# Designing a Minibinder Against a GyrI-like Domain, Edit by Edit

The target is a GyrI-like domain-containing protein from Bacteroidota, and the binder is a 77-residue minibinder.

Target sequence: MTYAKESFHVTGLSIRTSNDPGKAERDIPALWARFLSSAAATDIPGITGSDIYCVYTAYEDDHTKPYTVVLGYRTDAPEAIPAPYRSITVPGGAYRKVSVAGRLADGIVVEAWMQIWQSGWDRAYTADYEVYGAAAQDQEAAEVDIFIAVKD

Starting binder sequence: MDEELLEGIKRDVMRLLEENPEESPVVIVEEVAEKYGVTPDEVRAVLDILWEHDYPDDPEKKRTILVAFLALNSAYR

Predicted structure:
């Protein structure tokens, strides 16, 4: 099912990476470690909720080329963003949702992305994102929503 | 996995995660796996044991392990 979504802002830590061997598989976990050890929840102005957003955006082309990852919180109107944080706009448009549930130790989010790569969906490569709510912090019964931008 | 091996892996993975909060848990898991001659998946299973059995009521230890699980779930794109 395709969802029509409005644009919103995410503010957090960012990196530039790729799916080349040794890049994203090390860079993205390191970004998570930095973010969760940081004071982002205190230092970022304008946070509108406690859900963590992991946004994949600024794709050079498709998933085979470099892209930017922003790991942070949804914010309404960030006027001044302190270093080292960056704000991005997740564009409005058509999205497909993949919801996963289970034990984080079982790699449920990784498995979902492998399925997305094989889905045959006509991906827009504008921005894709994962939403980690309170349920995502229960390792035994984690729930994570993944939103994939698609062409209309 | 014998008890001495399991205890060594438990000790080292927790120490490395706690001492290196900004280091990738993927790197830490791989280093521990290599040191003890086990697979990275076996080290990940030890993290689950630590979560469930060693620290069920220790919020700081559980946060360290949860950070590792969140990061490890992000390793494949």
């Amino acid at each position: 099912m395709t969802y029509a979504k409005e644009s919103f802002h995410v503010t957090g830590l960012s990196i530039r990476t790729s799916n080349d061997p040794g890049k994203a598989e090390r860079d993205i976990p390191a970004l998570w470690a930095r973010f969760l050890s940081s004071a982002a929840a205190t230092d970022i102005p304008g946070i509108t909720g406690s859900d963590i957003y992991c946004v994949y955006t600024a794709y050079e082309d498709d998933h085979t080329k470099p892209y930017t990852v922003v790991l942070g919180y949804r914010t309404d109107a960030p006027e001044a963003i302190p270093a080292p944080y960056r704000s991005i706009t997740v564009p409005g448009g058509a999205y497909r949702k993949v919801s996963v549930a289970g034990r984080l130790a079982d790699g449920i989010v990784v498995e979902a992305w492998m399925q997305i790569w094989q889905s045959g969906w006509d991906r827009a490569y504008t921005a894709d994102y994962e939403v980690y709510g309170a349920a995502a912090q229960d390792q035994e019964a984690a729930e994570v929503d993944i939103f994939i931008a698609v062409k209309d | 996995m014998d008890e001495e091996l399991l205890e060594g892996i438990k000790r080292d993975v927790m120490r490395l995660l706690e001492e290196n909060p900004e280091e990738s848990p993927v790197v830490i898991v791989e280093e521990v796996a290599e040191k003890y001659g086990v697979t990275p998946d076996e080290v990940r299973a030890v993290l689950d044991i630590l979560w469930e059995h060693d620290y069920p009521d220790d919020p700081e230890k559980k946060r360290t392990i949860l950070v590792a699980f969140l990061a490890l779930n992000s390793a494949y794109r």

Every structure and every change in binding described here is computed, and nothing has been measured in a lab.

## The loop leading into helix 2

The first edit is S24N, in the binder loop just before helix 2. Computed binding goes up by a large margin, so Asn24 joins the baseline. The original Ser24 only packs against the target's Ala30. Asn24 keeps that contact, adds packing on the target's Pro29, and its side chain hydrogen-bonds to the backbone of the target's Arg26. Next door, binder Pro25 now also packs on the target's Ala33. The likely reason for the gain is that the longer, polar Asn side chain reaches a backbone partner that Ser does not.

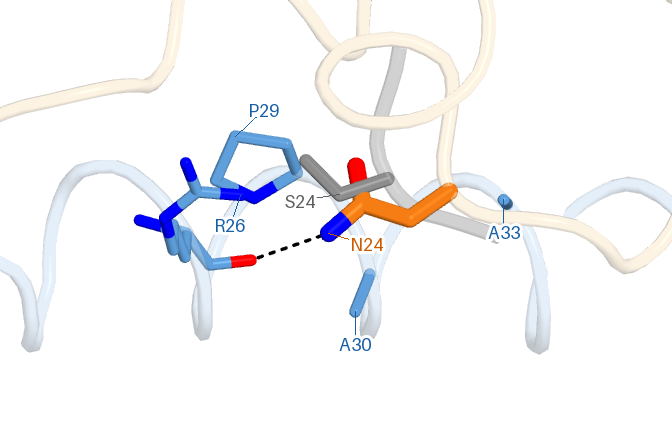
S24N in close-up, with the old side chain gray, the new one orange and target residues Arg26, Pro29, Ala30 and Ala33 blue. The close-ups each come from a single predicted structure, whose polar contacts are dashed; the text goes by what most predictions agree on, which may be fewer bonds.

## Helix 4 and the C-terminal tail

The next round combines V26Q in helix 2 with Y76P and R77Y in the binder's tail. The result is a far poorer predicted binder, and the baseline stays put. In the baseline, Arg77 forms a salt bridge with the target's Glu130, hydrogen-bonds to Tyr56 and packs among Tyr56, Tyr67 and Trp113. Tyr77 keeps none of this and packs on the target's Trp117 instead. Gln26 loses most of Val26's packing on Pro29, while Pro76 gains contacts with Ile28, Tyr56 and Trp113. Losing the positive charge opposite Glu130 probably hurts, though the three edits can't be separated.

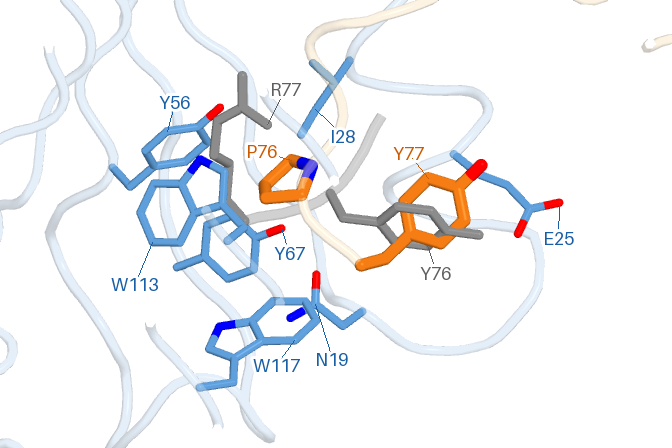
R77Y and Y76P, with the old binder laid onto the new pose, near target residues Asn19, Glu25, Ile28, Tyr56, Tyr67, Trp113, Trp117.

L66F, N73S and Y76R come together next, all in helix 4 and the tail. Computed binding goes down, and the baseline is unchanged. Phe66 still packs on the target's Gln137 and Gln139 and adds Leu104. Ser73 trades Val109 for Leu104, and Arg76 loses the light contacts Tyr76 had. Elsewhere, binder Asp48 gives up its hydrogen bond to Gln139 and Phe69 its packing on Leu104, while Trp51 gains a hydrogen bond to Glu140. This round alone can't say which edit is responsible.

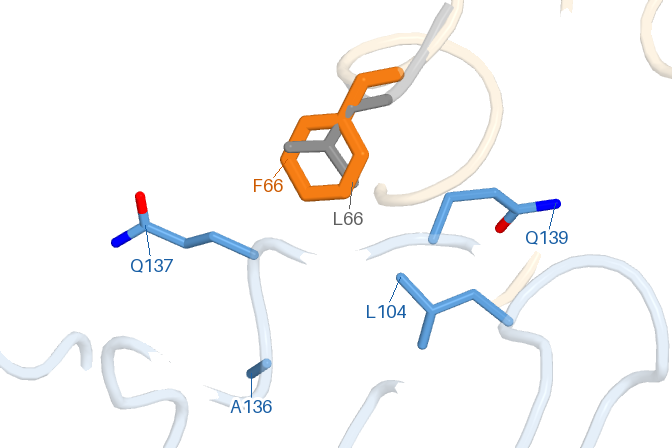
L66F beside target residues Leu104, Ala136, Gln137 and Gln139.

Y76M tests the tail position by itself. Predicted binding is about level with the baseline, which is kept. Tyr76 makes only glancing contact with the target's Asn19, Glu25, Val110 and Trp113, whereas Met76 packs on Trp117. One modest set of nonpolar contacts seems to stand in for another.

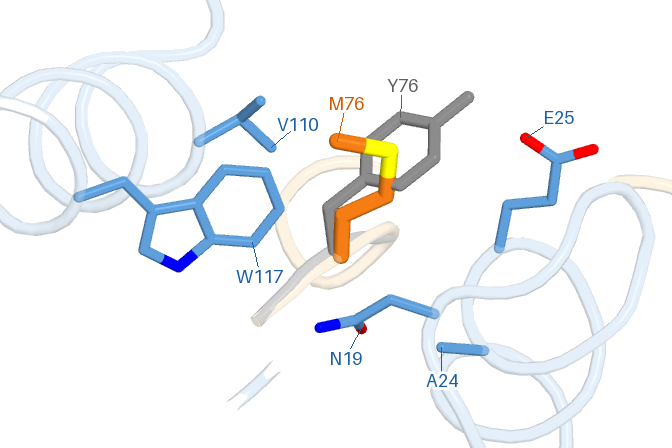
Y76M with target residues Asn19, Ala24, Glu25, Val110 and Trp117.

## Across helices 2, 3 and 4

This round joins P21R, in the loop before helix 2, with E30L in helix 2 and D48E in helix 3. Computed binding falls sharply, and the edits are dropped. In the baseline, Glu30 pairs with the target's Arg26, while Asp48 pairs with Arg103, hydrogen-bonds to Gln139 and packs on Ala105. The model finds no placement of the edited binder that can be trusted, so its new contacts can't be read. E30L does remove a charge that faces Arg26, which may be part of the cost.

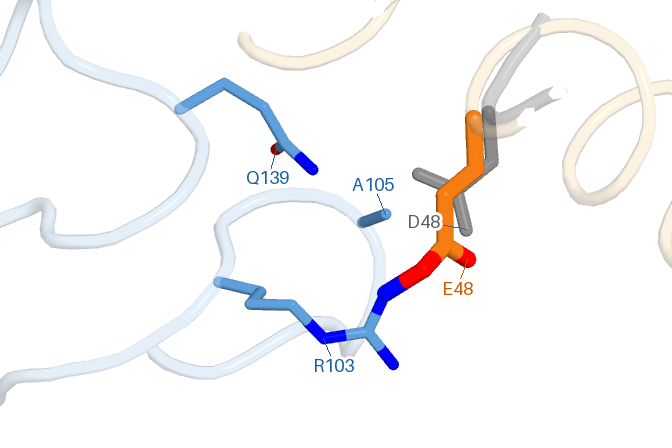
D48E with target residues Arg103, Ala105 and Gln139.

P25L in helix 2 is combined with L70I and A71L in helix 4. This, too, is a far poorer predicted binder, and the baseline stands. Leu70 normally sits among the target's Trp32, Leu36, Leu104 and Tyr132, with Pro25 on Ala33 and Ala71 on Pro29. Again the modelled pose is too uncertain to interpret. All three replacements are nonpolar, so lost polarity is not the explanation; a change of shape or bulk might be.

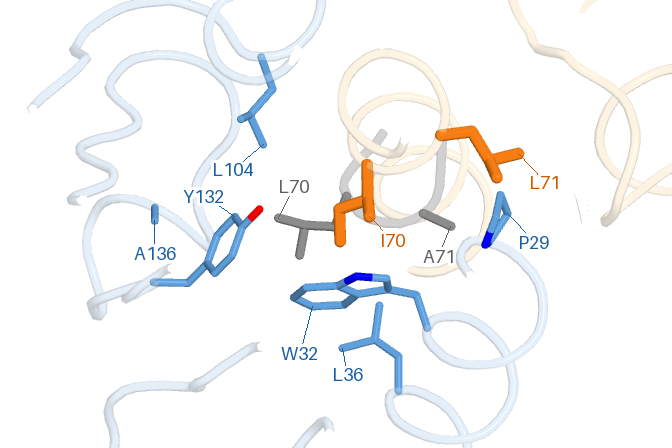
L70I and A71L near target residues Pro29, Trp32, Leu36, Leu104, Tyr132 and Ala136.

V27E in helix 2 now joins W51L and E52N in helix 3. Computed binding drops a long way, so none of the three is kept. Glu27 does gain a salt bridge with the target's Arg26, and Asn52 removes a negative charge that sat near the target's Glu140. But Leu51 no longer holds the contact that Trp51 has with Gln139. Binder residues Pro25, Asp48 and Leu66 also lose contacts, with Ala33, Gln139 and Gln137 respectively. The loss of the large aromatic Trp51 may weigh most, but the round doesn't isolate it.

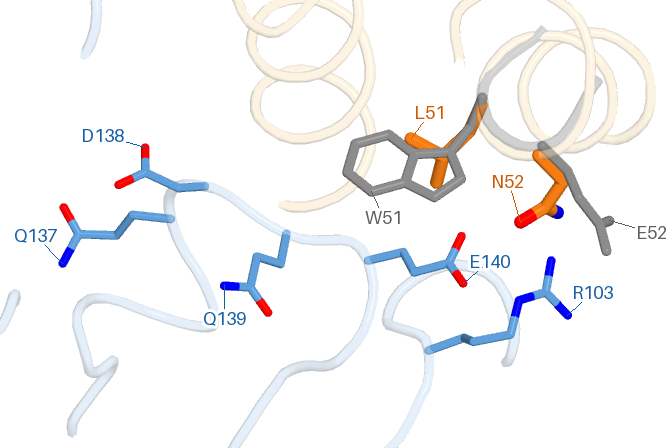
W51L and E52N facing target residues Arg103, Gln137, Asp138, Gln139 and Glu140.

R44K swaps one positive side chain for another in helix 3. Predicted binding barely moves, and the baseline remains. Neither Arg44 nor Lys44 makes a lasting contact with the target, which fits the flat result.

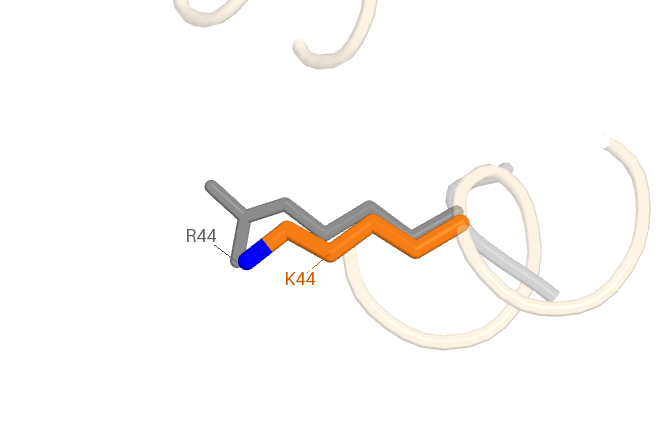
R44K, with no target residue close enough to be drawn.

## The tail and helix 4 revisited

P21N, S74W and R77H are tried together, spanning the loop before helix 2 and the C-terminal tail. The outcome is a much poorer predicted binder, and the baseline holds. His77 keeps its hydrogen bonds to the target's Asn19 and Tyr56 and its packing on Tyr56 and Trp113, but loses the salt bridge with Glu130 and the contact with Tyr67. Trp74 leaves Trp32 for Glu25 and Pro29, and binder Ala75 loses its backbone hydrogen bond with Glu25. Asn21 touches the target as lightly as Pro21 did. His is a weaker positive partner than Arg, a plausible part of the drop, but S74W could matter as much.

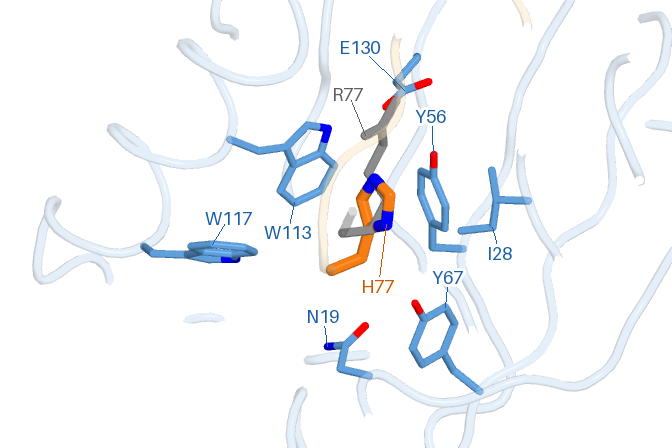
R77H with target residues Asn19, Ile28, Tyr56, Tyr67, Trp113, Trp117 and Glu130.

M14L in helix 1, N73Q in helix 4 and Y76R in the tail form the next set. Computed binding goes down, and the baseline is retained. Position 14 doesn't touch the target with either residue. Gln73 actually gains contacts: its side chain hydrogen-bonds to the backbone of the target's Leu104 and packs on Leu104, Gly107 and Val109. Arg76 keeps only a faint contact with Val110, and binder Leu66 loses its packing on Gln139. The contacts don't settle why the total is worse.

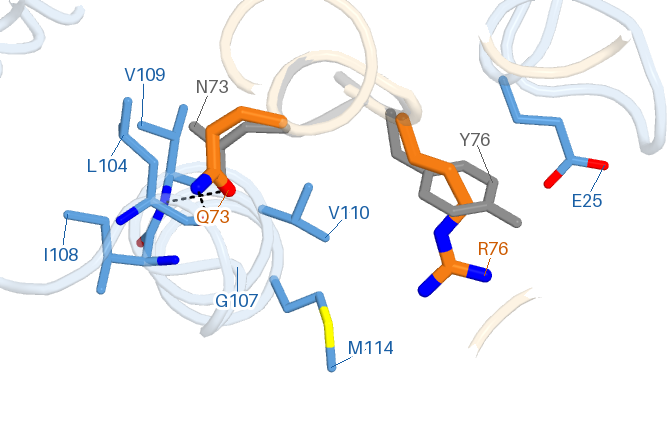
N73Q and Y76R near target residues Glu25, Leu104, Gly107, Ile108, Val109, Val110 and Met114.

L66F returns, this time alone. It is a poorer predicted binder, and Leu66 stays. Phe66 packs on the same target residues, Gln137 and Gln139. The losses are in its neighbors: binder Phe69 comes off Leu104, Asn73 off Val109, and Ala75 loses its backbone hydrogen bond with Glu25. The bulkier ring probably disturbs how the rest of helix 4 and the tail settle.

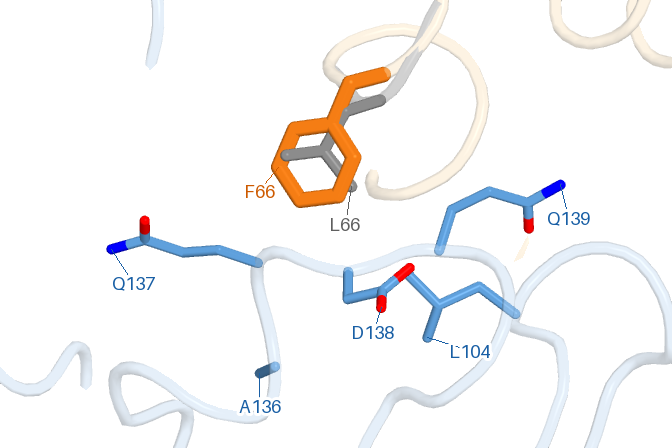
L66F alone, with target residues Leu104, Ala136, Gln137, Asp138 and Gln139.

## Where helix 3 and helix 4 meet the target

This round pairs E52K in helix 3 with N73D in helix 4 and Y76M in the tail. Computed binding goes up, and all three edits enter the baseline alongside Asn24. Glu52 sat near the target's Glu140 with the same charge; Lys52 forms a salt bridge with it. Asp73's side chain hydrogen-bonds to the backbone of Ile108, Val109 and Val110, where Asn73 had only packed on Val109. Met76 packs on Trp117, and Arg77 adds a backbone hydrogen bond to Trp117. Since Y76M alone changed little, the gain more likely comes from Lys52, Asp73 or both. Opposite charges meeting at Glu140 are a sensible part of it.

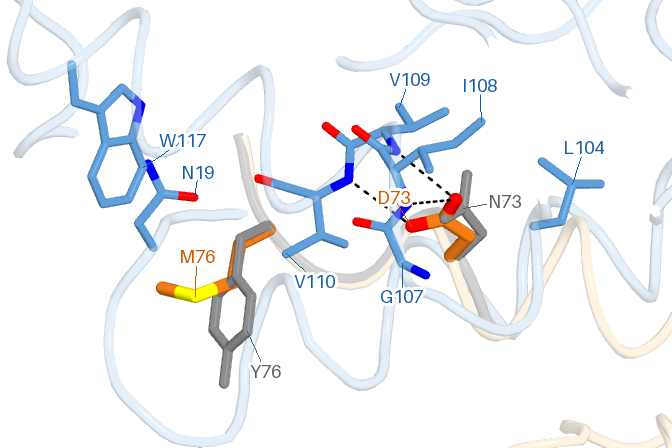
N73D and Y76M with target residues Asn19, Leu104, Gly107, Ile108, Val109, Val110 and Trp117.

D2E near the start of the chain, Y36H in helix 2 and S74A in the tail follow. Predicted binding is essentially unchanged, and the baseline stays as it is. Positions 2 and 36 don't touch the target before or after. Ala74 packs on the target's Ile28 and Trp32 just as Ser74 does, so the hydroxyl appears to add little.

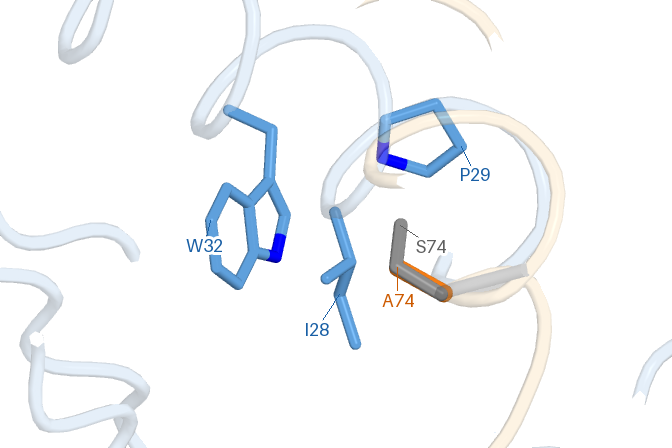
S74A beside target residues Ile28, Pro29 and Trp32.

N24S and D73N undo two earlier edits, with S74A added again. Computed binding goes down, and Asn24, Asp73 and Ser74 all remain. Ser24 loses both the hydrogen bond to Arg26's backbone and the packing on Pro29. Asn73 still hydrogen-bonds to target backbone, now at Leu104, Ile108 and Val109. Ala74 keeps its contacts, while binder Trp51 loses its packing on Asp138. Given the large effect of S24N alone, N24S probably accounts for some of the drop; the share due to D73N is unclear.

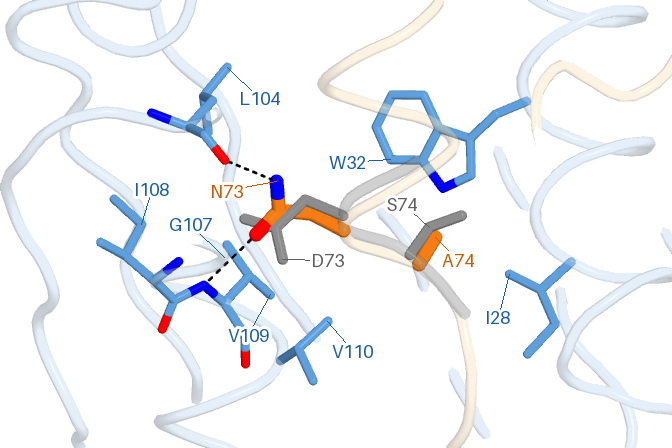
D73N and S74A with target residues Ile28, Trp32, Leu104, Gly107, Ile108, Val109 and Val110.

## Helix 3 and the anchors around it

H53N is a single edit in helix 3. Predicted binding comes out about the same, and His53 stays. Neither side chain makes steady contact with the target, so little change is unsurprising.

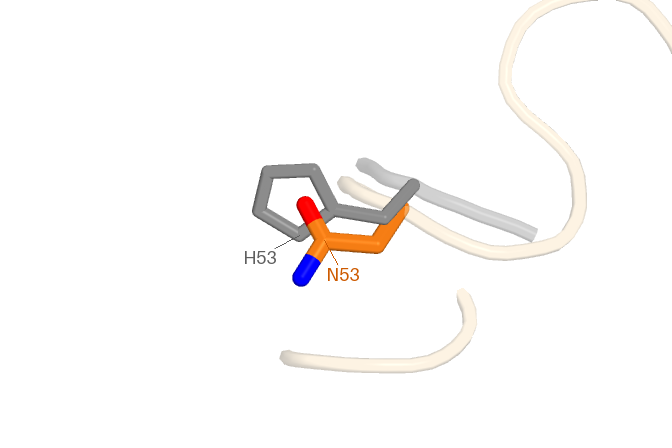
H53N, with no target residue near enough to be drawn.

E30W replaces a charged residue in helix 2 with a large aromatic one. It is a far poorer predicted binder, and Glu30 is kept. Glu30's salt bridge with the target's Arg26 shrinks to a light touch from Trp30, and binder Asp48 loses its packing on Ala105. Trp has no charge to offer Arg26, the likeliest reason.

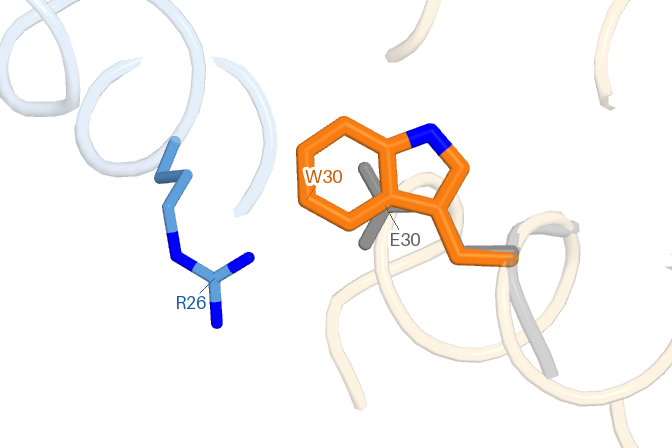
E30W facing target residue Arg26.

D48E, now on its own, lengthens an acidic side chain in helix 3. Computed binding goes down, so Asp48 stays. Glu48 keeps the salt bridge with the target's Arg103 but loses the hydrogen bond to Gln139 and the packing on Ala105. The charge is the same, so the extra length is the probable problem.

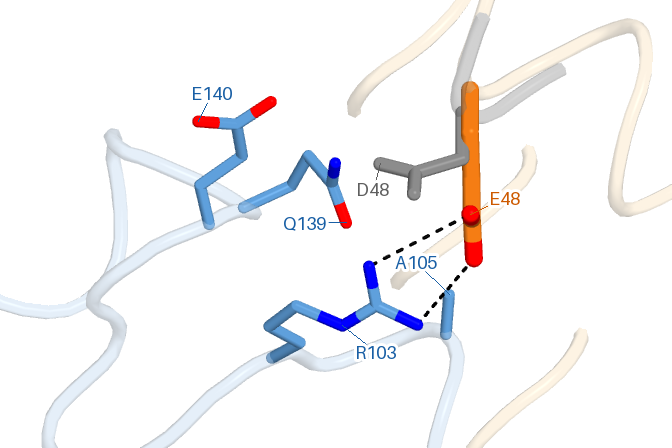
D48E with target residues Arg103, Ala105, Gln139 and Glu140.

L70H puts a polar ring into the middle of helix 4's contact face. Computed binding falls steeply, and Leu70 remains. His70 still packs on the target's Trp32, Leu104 and Tyr132, adds Leu36, and its side chain even hydrogen-bonds to the backbone of Ala136. The contact list alone would not predict the loss; a likely reason is the cost of burying a polar side chain among mostly nonpolar neighbors.

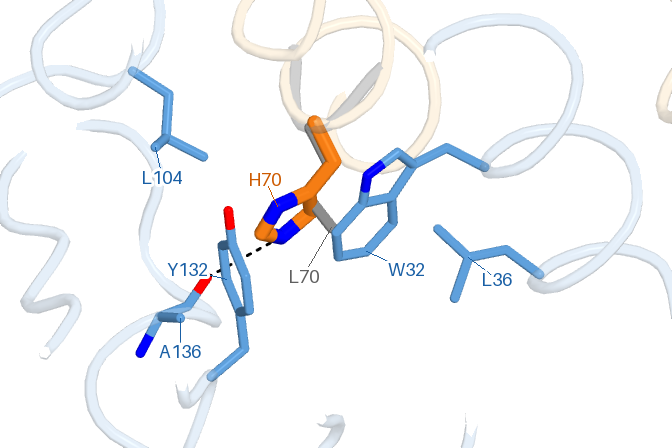
L70H among target residues Trp32, Leu36, Leu104, Tyr132 and Ala136.

## The final design

The best design carries S24N + E52K + N73D + Y76M, and is a far better predicted binder than the starting sequence.

Final binder sequence: MDEELLEGIKRDVMRLLEENPEENPVVIVEEVAEKYGVTPDEVRAVLDILWKHDYPDDPEKKRTILVAFLALDSAMR

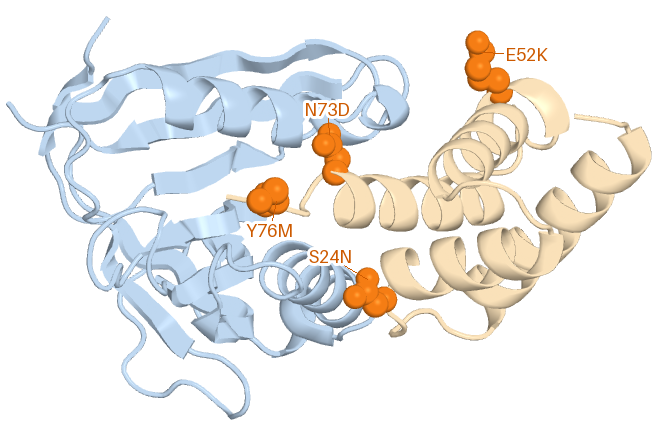
The whole final complex, with the target pale blue, the binder pale orange and the side chains that differ from the start shown as orange spheres.

## What this target wants from a binder

The predictions favor a nonpolar center framed by well-matched charges. At the center, Leu70 sits among the target's Trp32, Leu104 and Tyr132; a polar His there is costly, and Ile fared badly too, though only in company. Leu66 is preferred to the bulkier Phe.

Around that center, the charges need the right partners. Position 30 calls for an acid facing Arg26, and position 48 for the short acid Asp, which serves both Arg103 and Gln139. Position 52 appears to favor a positive Lys against Glu140, and position 77 an Arg against Glu130, but both were tested only alongside other edits. Trp51 also looks worth keeping, with the same caution.

Polar side chains pay where they reach target backbone. Asn24 is the clearest case, at Arg26. Asp73, near residues 108 to 110, is promising but never isolated, and Gln73 shows that such a hydrogen bond does not guarantee a better prediction.

Position 76 accepts Tyr or Met, and position 74 tolerates Ser or Ala. What to avoid is removing a paired charge, placing polarity in the nonpolar center, or adding bulk where helix 4 already fits.